The starting design is an antibody Fv modelled against the RNase III domain of ribonuclease 3 from Leifsonia xyli subsp. xyli. Its heavy chain makes most of the contacts, while its light chain leans on a target loop.

Target sequence: RSALLEKLGVDIDPELLELALTHRSYAYENGGIPNNERLEFLGDSILGQAVTVKLFRENPGLDEGELAKRRASLVSSVALAEVARGIGLGEYLLLGRGENQSGGREKASILADTVEAVIGAVYLDAG

Starting design: VH: QVQLVQSGAEVKKPGASVKVSCKASGYRSRSTPINWVRQATGQGLEWMGWMIPITGELGYAQKFQGRVTMTRNTSISTAYMELSSLRSEDTAVYYCARARLLDREDGGYALDVWGQGTTVTVSS VL: QSVLTQPPSVSAAPGQKVTISCSGSSSDIGRFPVYWYQQLPGTAPKLLIYSNNKRPSGIPDRFSGSKSGTSATLGITGLQTGDEADYYCGTLDGSEKGGVVFGGGTKLTVL

This is the structural model for those sequences.
Amino acid sequence: RSALLEKLGVDIDPELLELALTHRSYAYENGGIPNNERLEFLGDSILGQAVTVKLFRENPGLDEGELAKRRASLVSSVALAEVARGIGLGEYLLLGRGENQSGGREKASILADTVEAVIGAVYLDAG
Amino acid sequence: QVQLVQSGAEVKKPGASVKVSCKASGYRSRSTPINWVRQATGQGLEWMGWMIPITGELGYAQKFQGRVTMTRNTSISTAYMELSSLRSEDTAVYYCARARLLDREDGGYALDVWGQGTTVTVSS
Amino acid sequence: QSVLTQPPSVSAAPGQKVTISCSGSSSDIGRFPVYWYQQLPGTAPKLLIYSNNKRPSGIPDRFSGSKSGTSATLGITGLQTGDEADYYCGTLDGSEKGGVVFGGGTKLTVL
Repeated sequence: RSALLEKLGVDIDPELLELALTHRSYAYENGGIPNNERLEFLGDSILGQAVTVKLFRENPGLDEGELAKRRASLVSSVALAEVARGIGLGEYLLLGRGENQSGGREKASILADTVEAVIGAVYLDAG
Repeated sequence: QVQLVQSGAEVKKPGASVKVSCKASGYRSRSTPINWVRQATGQGLEWMGWMIPITGELGYAQKFQGRVTMTRNTSISTAYMELSSLRSEDTAVYYCARARLLDREDGGYALDVWGQGTTVTVSS
Repeated sequence: QSVLTQPPSVSAAPGQKVTISCSGSSSDIGRFPVYWYQQLPGTAPKLLIYSNNKRPSGIPDRFSGSKSGTSATLGITGLQTGDEADYYCGTLDGSEKGGVVFGGGTKLTVL
């Protein structure tokens, strides 16, 4: 967890980071403790806004359809999963035993959702 | 030094409400779940609920659903528990406690830091 | 709320060993880590054991915990008069979201 904080390059509350790393499968197996789904929901919007603003400003010659295609590519599960793999995010996930045994630490959807949850957590901690 | 400091003792009449405060210091307090546990004189511990200050997410024990409200003011690192429609059986010491995941492999959250307790007496 | 079962009291002389049992079910102790709390007279509870058998910093190794099936045990060796307290086991209650269930408590008297 401390190593992950160094890789992220942010000073975020470790307990909030822990929540962002808590997959629903882990939460179910541990009595229904809080999980990262609401942070994911928030982070999806924060990321989408940031990418949209950047695309708009840097590509004045593209129409809305082309901007939307580029945005979809940049925030896709594949793209976000590659970001997650680049920082080794899967090693820090809290997964249920069944999800872990079926390769959940490598699943693109779980990794992508976790990136969004971390973004949501960083946003909340900042302000 | 990690501390949870609670508001002072309260005496209330049946039907009234009480609001107990729990101020955190010595750690980042916004992200750690705060649990509330009460203890009637000579009795055991009874869990009432939890709340995560920064997200506002909470869970109430079914026994207290409809009477308990947990809130916070993150700018002063303070959590609150309010219990309404008080009865004599609500006479107890009310504790706040910080929950932390101390072991990622075994799961679960331990109540690792407790407030000093707030005595609430409900009498006619 | 579910209640875990503990003996109401135990006693022993200074220097001796005691154990305190905590019985539950497959839906609580059988699934979730067990915690032990010490409550000295007139004070708040203090975390003594977490994750079945682990001690927080500052808890001496004469306090130990174990779990088998649906039961857990707190062990205390080298009893001191300052150990006289109420002891509670706790775990998660699988029937409530994030809920905690406690045992009824055991009063330890050091003779």

Heavy Arg28, Arg30, Arg100 and Arg104 form salt bridges with target Asp11, Asp125, Glu15 and Glu18, respectively, and heavy Trp50, Ile52 and Tyr109 cover target Ile33 and Pro34. Numbering runs sequentially along each chain. All structures and binding outcomes here are computational predictions, not experimental measurements. Each round modifies the incumbent, the best design so far.

## Round 1

Q: Light Phe32, in CDR-L1, rests against target Asn30 and Gly31. Is Phe32→Tyr expected to increase affinity?

A: No; essentially no change is expected, and the incumbent stays. Tyrosine touches the same residues, so its hydroxyl apparently adds little.

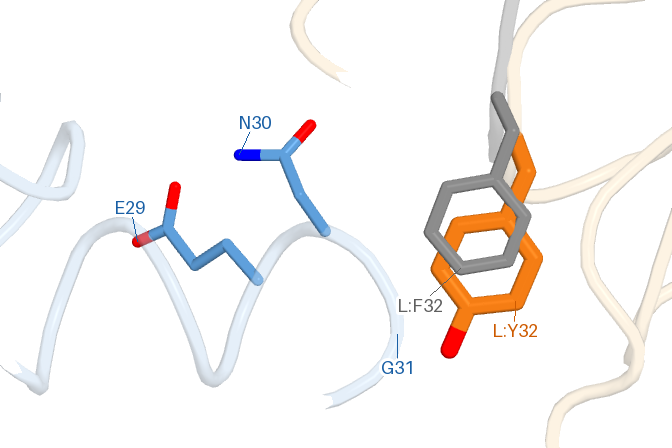
Light Phe32→Tyr beside target Asn30 and Gly31, with the old side chain gray, the new one orange and target residues blue. Each close-up shows one of several predicted models, with close polar atoms joined by dashes; some don't hold up in repeat predictions, and the text doesn't count them.

## Round 2

Q: Heavy Thr32 (CDR-H1) grazes target Glu15, with which heavy Arg100 (CDR-H3) pairs. Which way do Thr32→Tyr and Arg100→Asn shift affinity?

A: Downward; predicted affinity drops, and both are discarded. Tyrosine lies against Glu15, but asparagine scarcely reaches it. The lost salt bridge is a plausible cause, though neither substitution is tested alone.

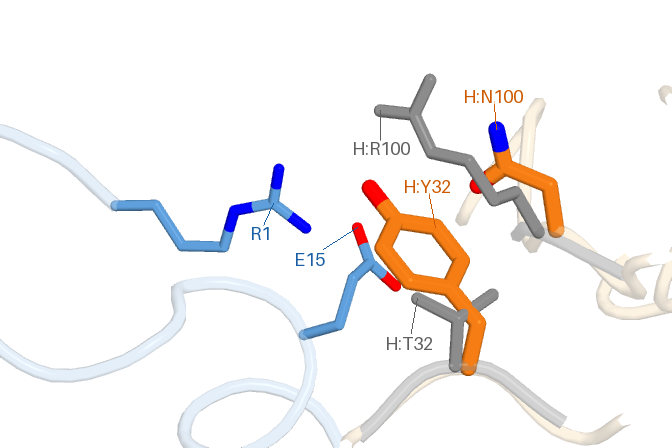
Heavy Thr32→Tyr and Arg100→Asn with target Arg1 and Glu15.

## Round 3

Q: Heavy Ile54, in CDR-H2, nestles against target Leu16 and Leu124. What verdict would you give Ile54→His?

A: Unfavourable; predicted binding falls sharply, so isoleucine stays. The variant cannot be placed reliably on the target. A polar ring probably suits this leucine patch poorly.

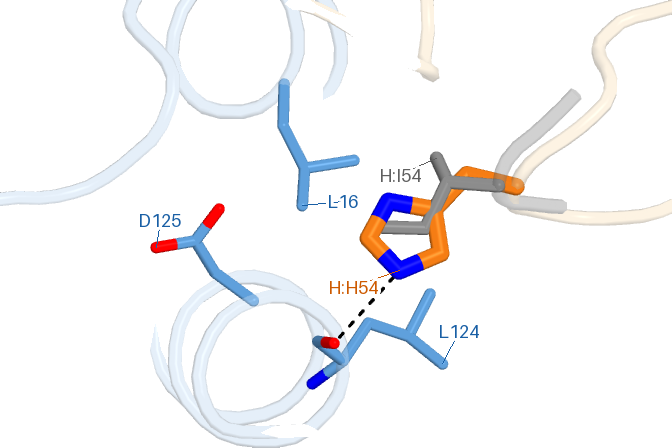
Heavy Ile54→His with target Leu16, Leu124 and Asp125.

## Round 4

Q: Light Gly98, in CDR-L3, shares a backbone hydrogen bond with target Gly31. Does Gly98→Asn help, hurt or prove neutral?

A: It is predicted to be neutral and is not adopted. The bond survives, as it needs no side chain. Asparagine reaches target Ile33, but light Leu92 leaves target Asn30, perhaps offsetting that gain.

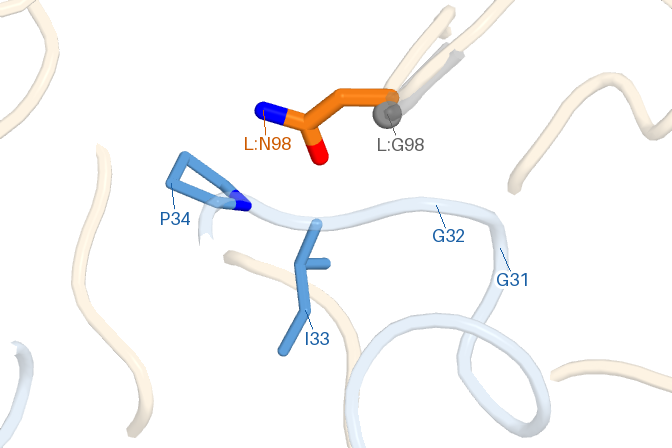
Light Gly98→Asn beside the target loop from Gly31 to Pro34.

## Round 5

Q: Heavy Glu105 brushes target Arg97, heavy Gly107 skims target Tyr26 and Asn30, and light Lys97 grazes target Gly31 and Gly32. Heavy Glu105→Tyr and Gly107→Tyr with light Lys97→Ser: keep or toss?

A: Toss; modelled binding worsens greatly. No dependable complex emerges to explain why, although the added rings might crowd CDR-H3.

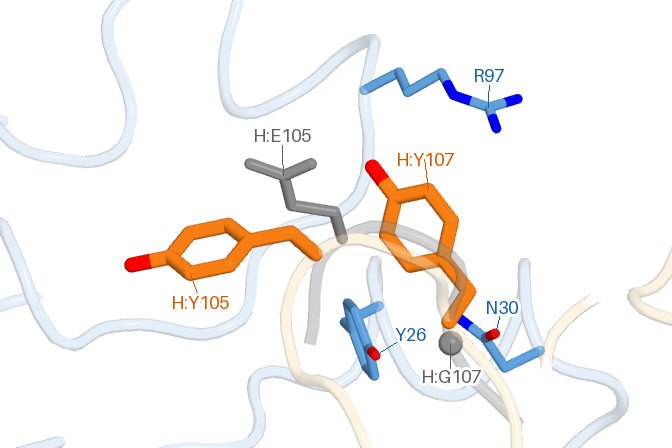
Heavy Glu105→Tyr and Gly107→Tyr with target Tyr26, Asn30 and Arg97.

## Round 6

Q: Heavy Arg28 engages target Asp11, Asp13 and the Ile12 backbone. Heavy Glu57 just reaches target Pro34 and Arg38, and light Leu92 touches target Asn30. What is the impact of heavy Arg28→Val and Glu57→Ile with light Leu92→Tyr?

A: Computed binding strength decreases steeply, and the incumbent stands. The binder's placement becomes uncertain. Removing the Arg28 salt bridge may contribute, but the substitutions cannot be separated.

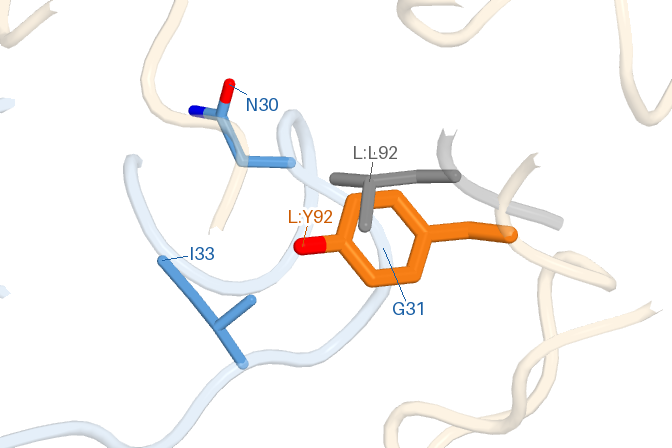
Light Leu92→Tyr with target Asn30, Gly31 and Ile33.

## Round 7

Q: Heavy Ile54 sits on the target's leucine patch, while light Phe32 and Leu92 meet target Asn30. Are heavy Ile54→Val, light Phe32→Asn and light Leu92→Ser expected to increase affinity?

A: No; about the same affinity is expected, and none is kept. Valine retains target Leu124 but loses Leu16. Both new polar residues hydrogen-bond to the target Gly31 backbone, while light Gly98 loses its bond there. Gains and losses may cancel.

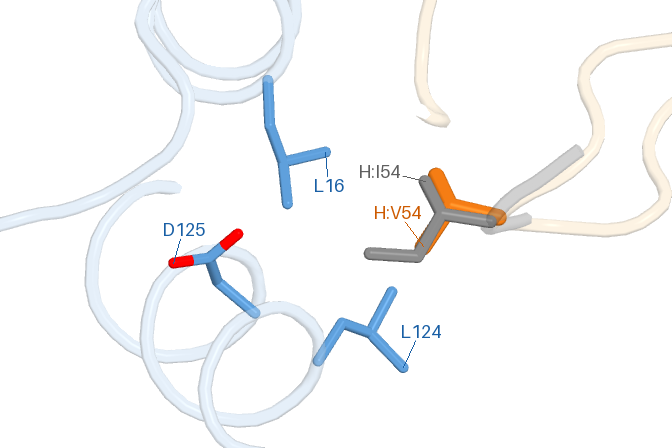
Heavy Ile54→Val with target Leu16, Leu124 and Asp125.

## Round 8

Q: Heavy Arg104, though near positively charged target Arg1, pairs with target Glu18, hydrogen-bonds with Tyr26 and Tyr92, and lies on Leu94. Light Arg31 brushes target Tyr28 and Glu29, and light Gly98 bonds to target Gly31. Which way do heavy Arg104→Asn, light Arg31→Leu and light Gly98→Val shift affinity?

A: Far downward, by prediction, so all are dropped. No trustworthy arrangement is found. Short, neutral asparagine probably cannot replace the arginine's network, though the light substitutions may also matter.

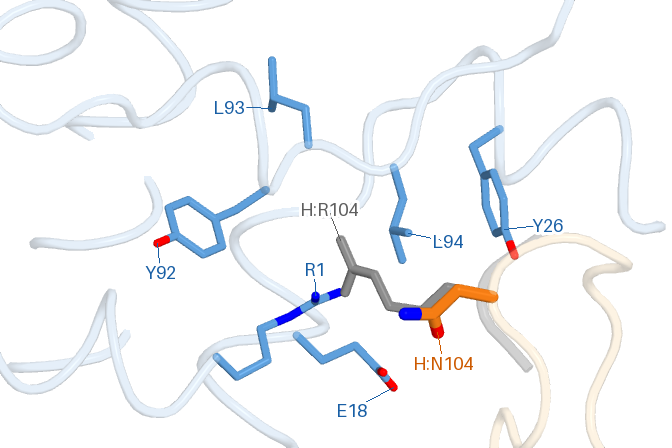
Heavy Arg104→Asn with target Arg1, Glu18, Tyr26, Tyr92 and Leu94.

## Round 9

Q: Light Phe32 covers target Asn30 and Gly31, while light Gly94, in CDR-L3, makes no lasting contact. What is your verdict on Phe32→Val with Gly94→Pro?

A: Favourable; predicted binding goes up, giving a new incumbent. Valine keeps Asn30 and proline meets Gly31. Elsewhere, heavy Thr32 settles against target Glu15, and heavy Glu57 against target Arg38. Proline may stiffen its loop, but the credit belongs to the pair.

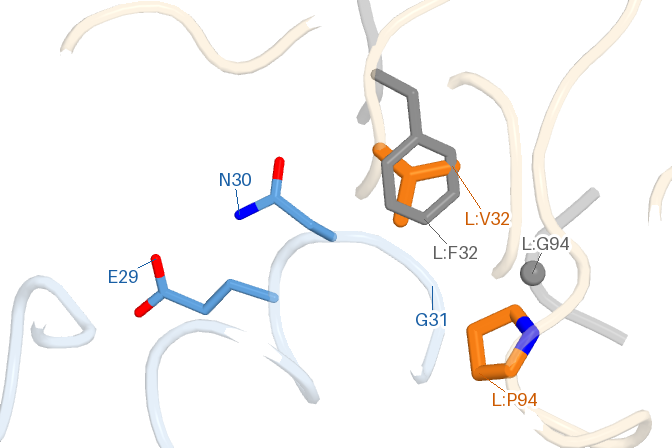
Light Phe32→Val and Gly94→Pro with target Glu29, Asn30 and Gly31.

## Round 10

Q: Heavy Ser29 has no steady partner, heavy Glu57 touches target Arg38, and light Val32 touches target Asn30. Heavy Ser29→Tyr and Glu57→Trp with light Val32→His: keep or toss?

A: Toss; predicted binding is much worse. The added bulk may not fit, but there is no reliable structure to confirm that.

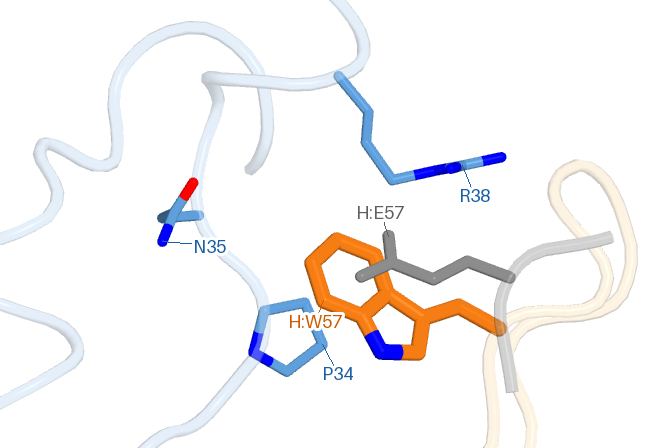
Heavy Glu57→Trp with target Pro34, Asn35 and Arg38.

## Round 11

Q: Heavy Glu57, in CDR-H2, lies against target Arg38 without a salt bridge. What impact does Glu57→Asp have?

A: Computed binding strength increases, and this becomes the incumbent. Aspartate forms the salt bridge, and the heavy Thr55 backbone also bonds to Arg38. The shorter side chain seems to position the same charge better.

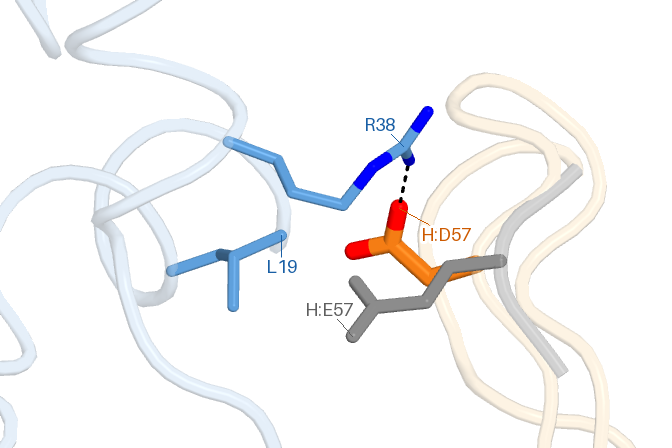
Heavy Glu57→Asp with target Leu19 and Arg38.

## Round 12

Q: Heavy Thr32 touches target Glu15, while light Ile29 and Gly30 make no consistent target contact. Are heavy Thr32→Leu, light Ile29→Thr and light Gly30→Leu expected to increase affinity?

A: Yes, an increase is expected, and all three join the incumbent. Heavy Leu32 still meets Glu15, and the substituted light residues stay off the target, although light Val32 gains target Gly31. CDR-L1 may shift subtly; the contacts do not settle the cause.

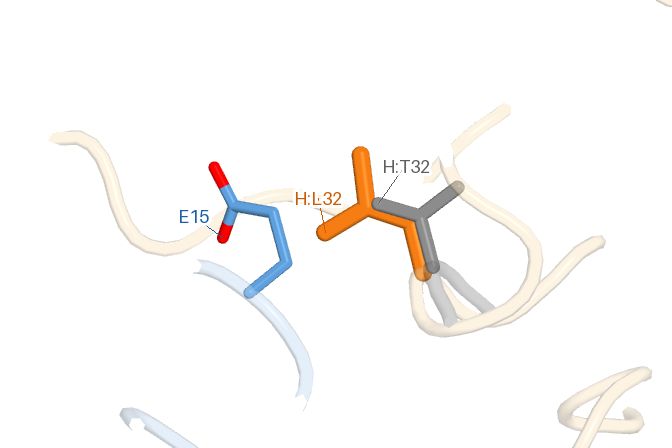
Heavy Thr32→Leu with target Glu15.

## Round 13

Q: Heavy Arg30, in CDR-H1, holds target Asp125 by both side chain and backbone. Which way does Arg30→Lys shift affinity?

A: Neither way; predicted affinity is about unchanged, and arginine stays. Lysine gives up Asp125 and only grazes target Asp13, suggesting that this salt bridge contributes little overall.

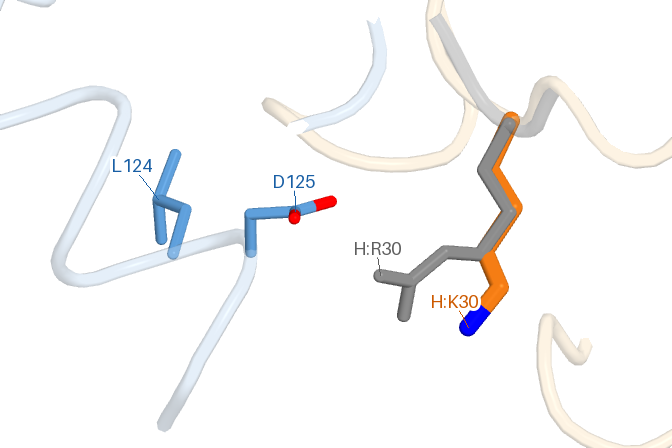
Heavy Arg30→Lys with target Leu124 and Asp125.

## Round 14

Q: Heavy Asp57 pairs with target Arg38. Does Asp57→Trp help, hurt or prove neutral?

A: It hurts predicted binding, so aspartate remains. Tryptophan spreads over target Pro34 and Arg38, but that apparently cannot repay the lost charge pairing.

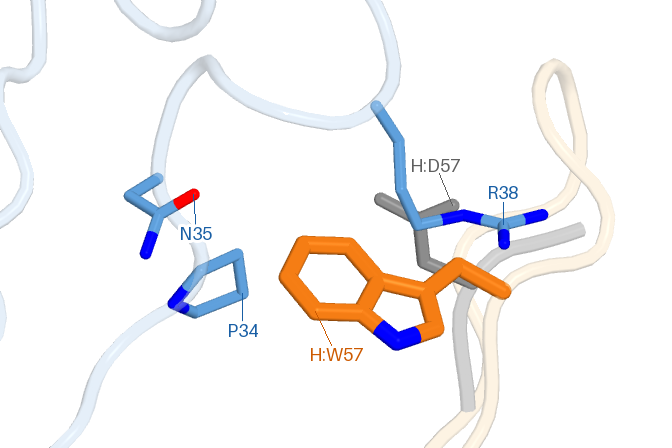
Heavy Asp57→Trp with target Pro34, Asn35 and Arg38.

## The resulting design

The best design comes from round 12 and is predicted to bind far better than the start, with a confidently modelled interface. It carries heavy Thr32→Leu and Glu57→Asp, plus light Ile29→Thr, Gly30→Leu, Phe32→Val and Gly94→Pro.

Final design: VH: QVQLVQSGAEVKKPGASVKVSCKASGYRSRSLPINWVRQATGQGLEWMGWMIPITGDLGYAQKFQGRVTMTRNTSISTAYMELSSLRSEDTAVYYCARARLLDREDGGYALDVWGQGTTVTVSS VL: QSVLTQPPSVSAAPGQKVTISCSGSSSDTLRVPVYWYQQLPGTAPKLLIYSNNKRPSGIPDRFSGSKSGTSATLGITGLQTGDEADYYCGTLDPSEKGGVVFGGGTKLTVL

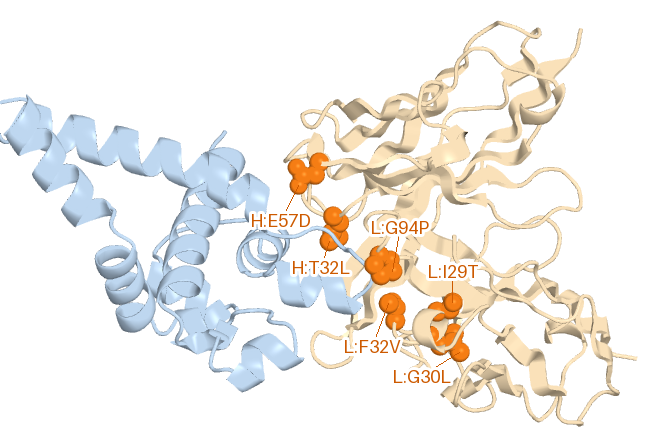
The final complex, with the target pale blue, the binder pale orange and side chains that differ from the start as orange spheres.

The predictions favour a short acid at heavy 57, facing target Arg38, and an aliphatic side chain at heavy 54, on target Leu16 and Leu124. They also support keeping heavy Arg100 and Arg104 opposite target Glu15 and Glu18, although these are replaced only alongside other substitutions. Heavy 30 tolerates lysine.

Along the target loop, heavy Trp50, Ile52 and Tyr109, never varied, supply hydrophobic cover for Ile33 and Pro34, while light Val32 and Pro94 are favoured together near target Gly31. The predictions argue against histidine at heavy 54, tryptophan at heavy 57, and combinations that remove those CDR-H3 arginines or add several bulky rings at once.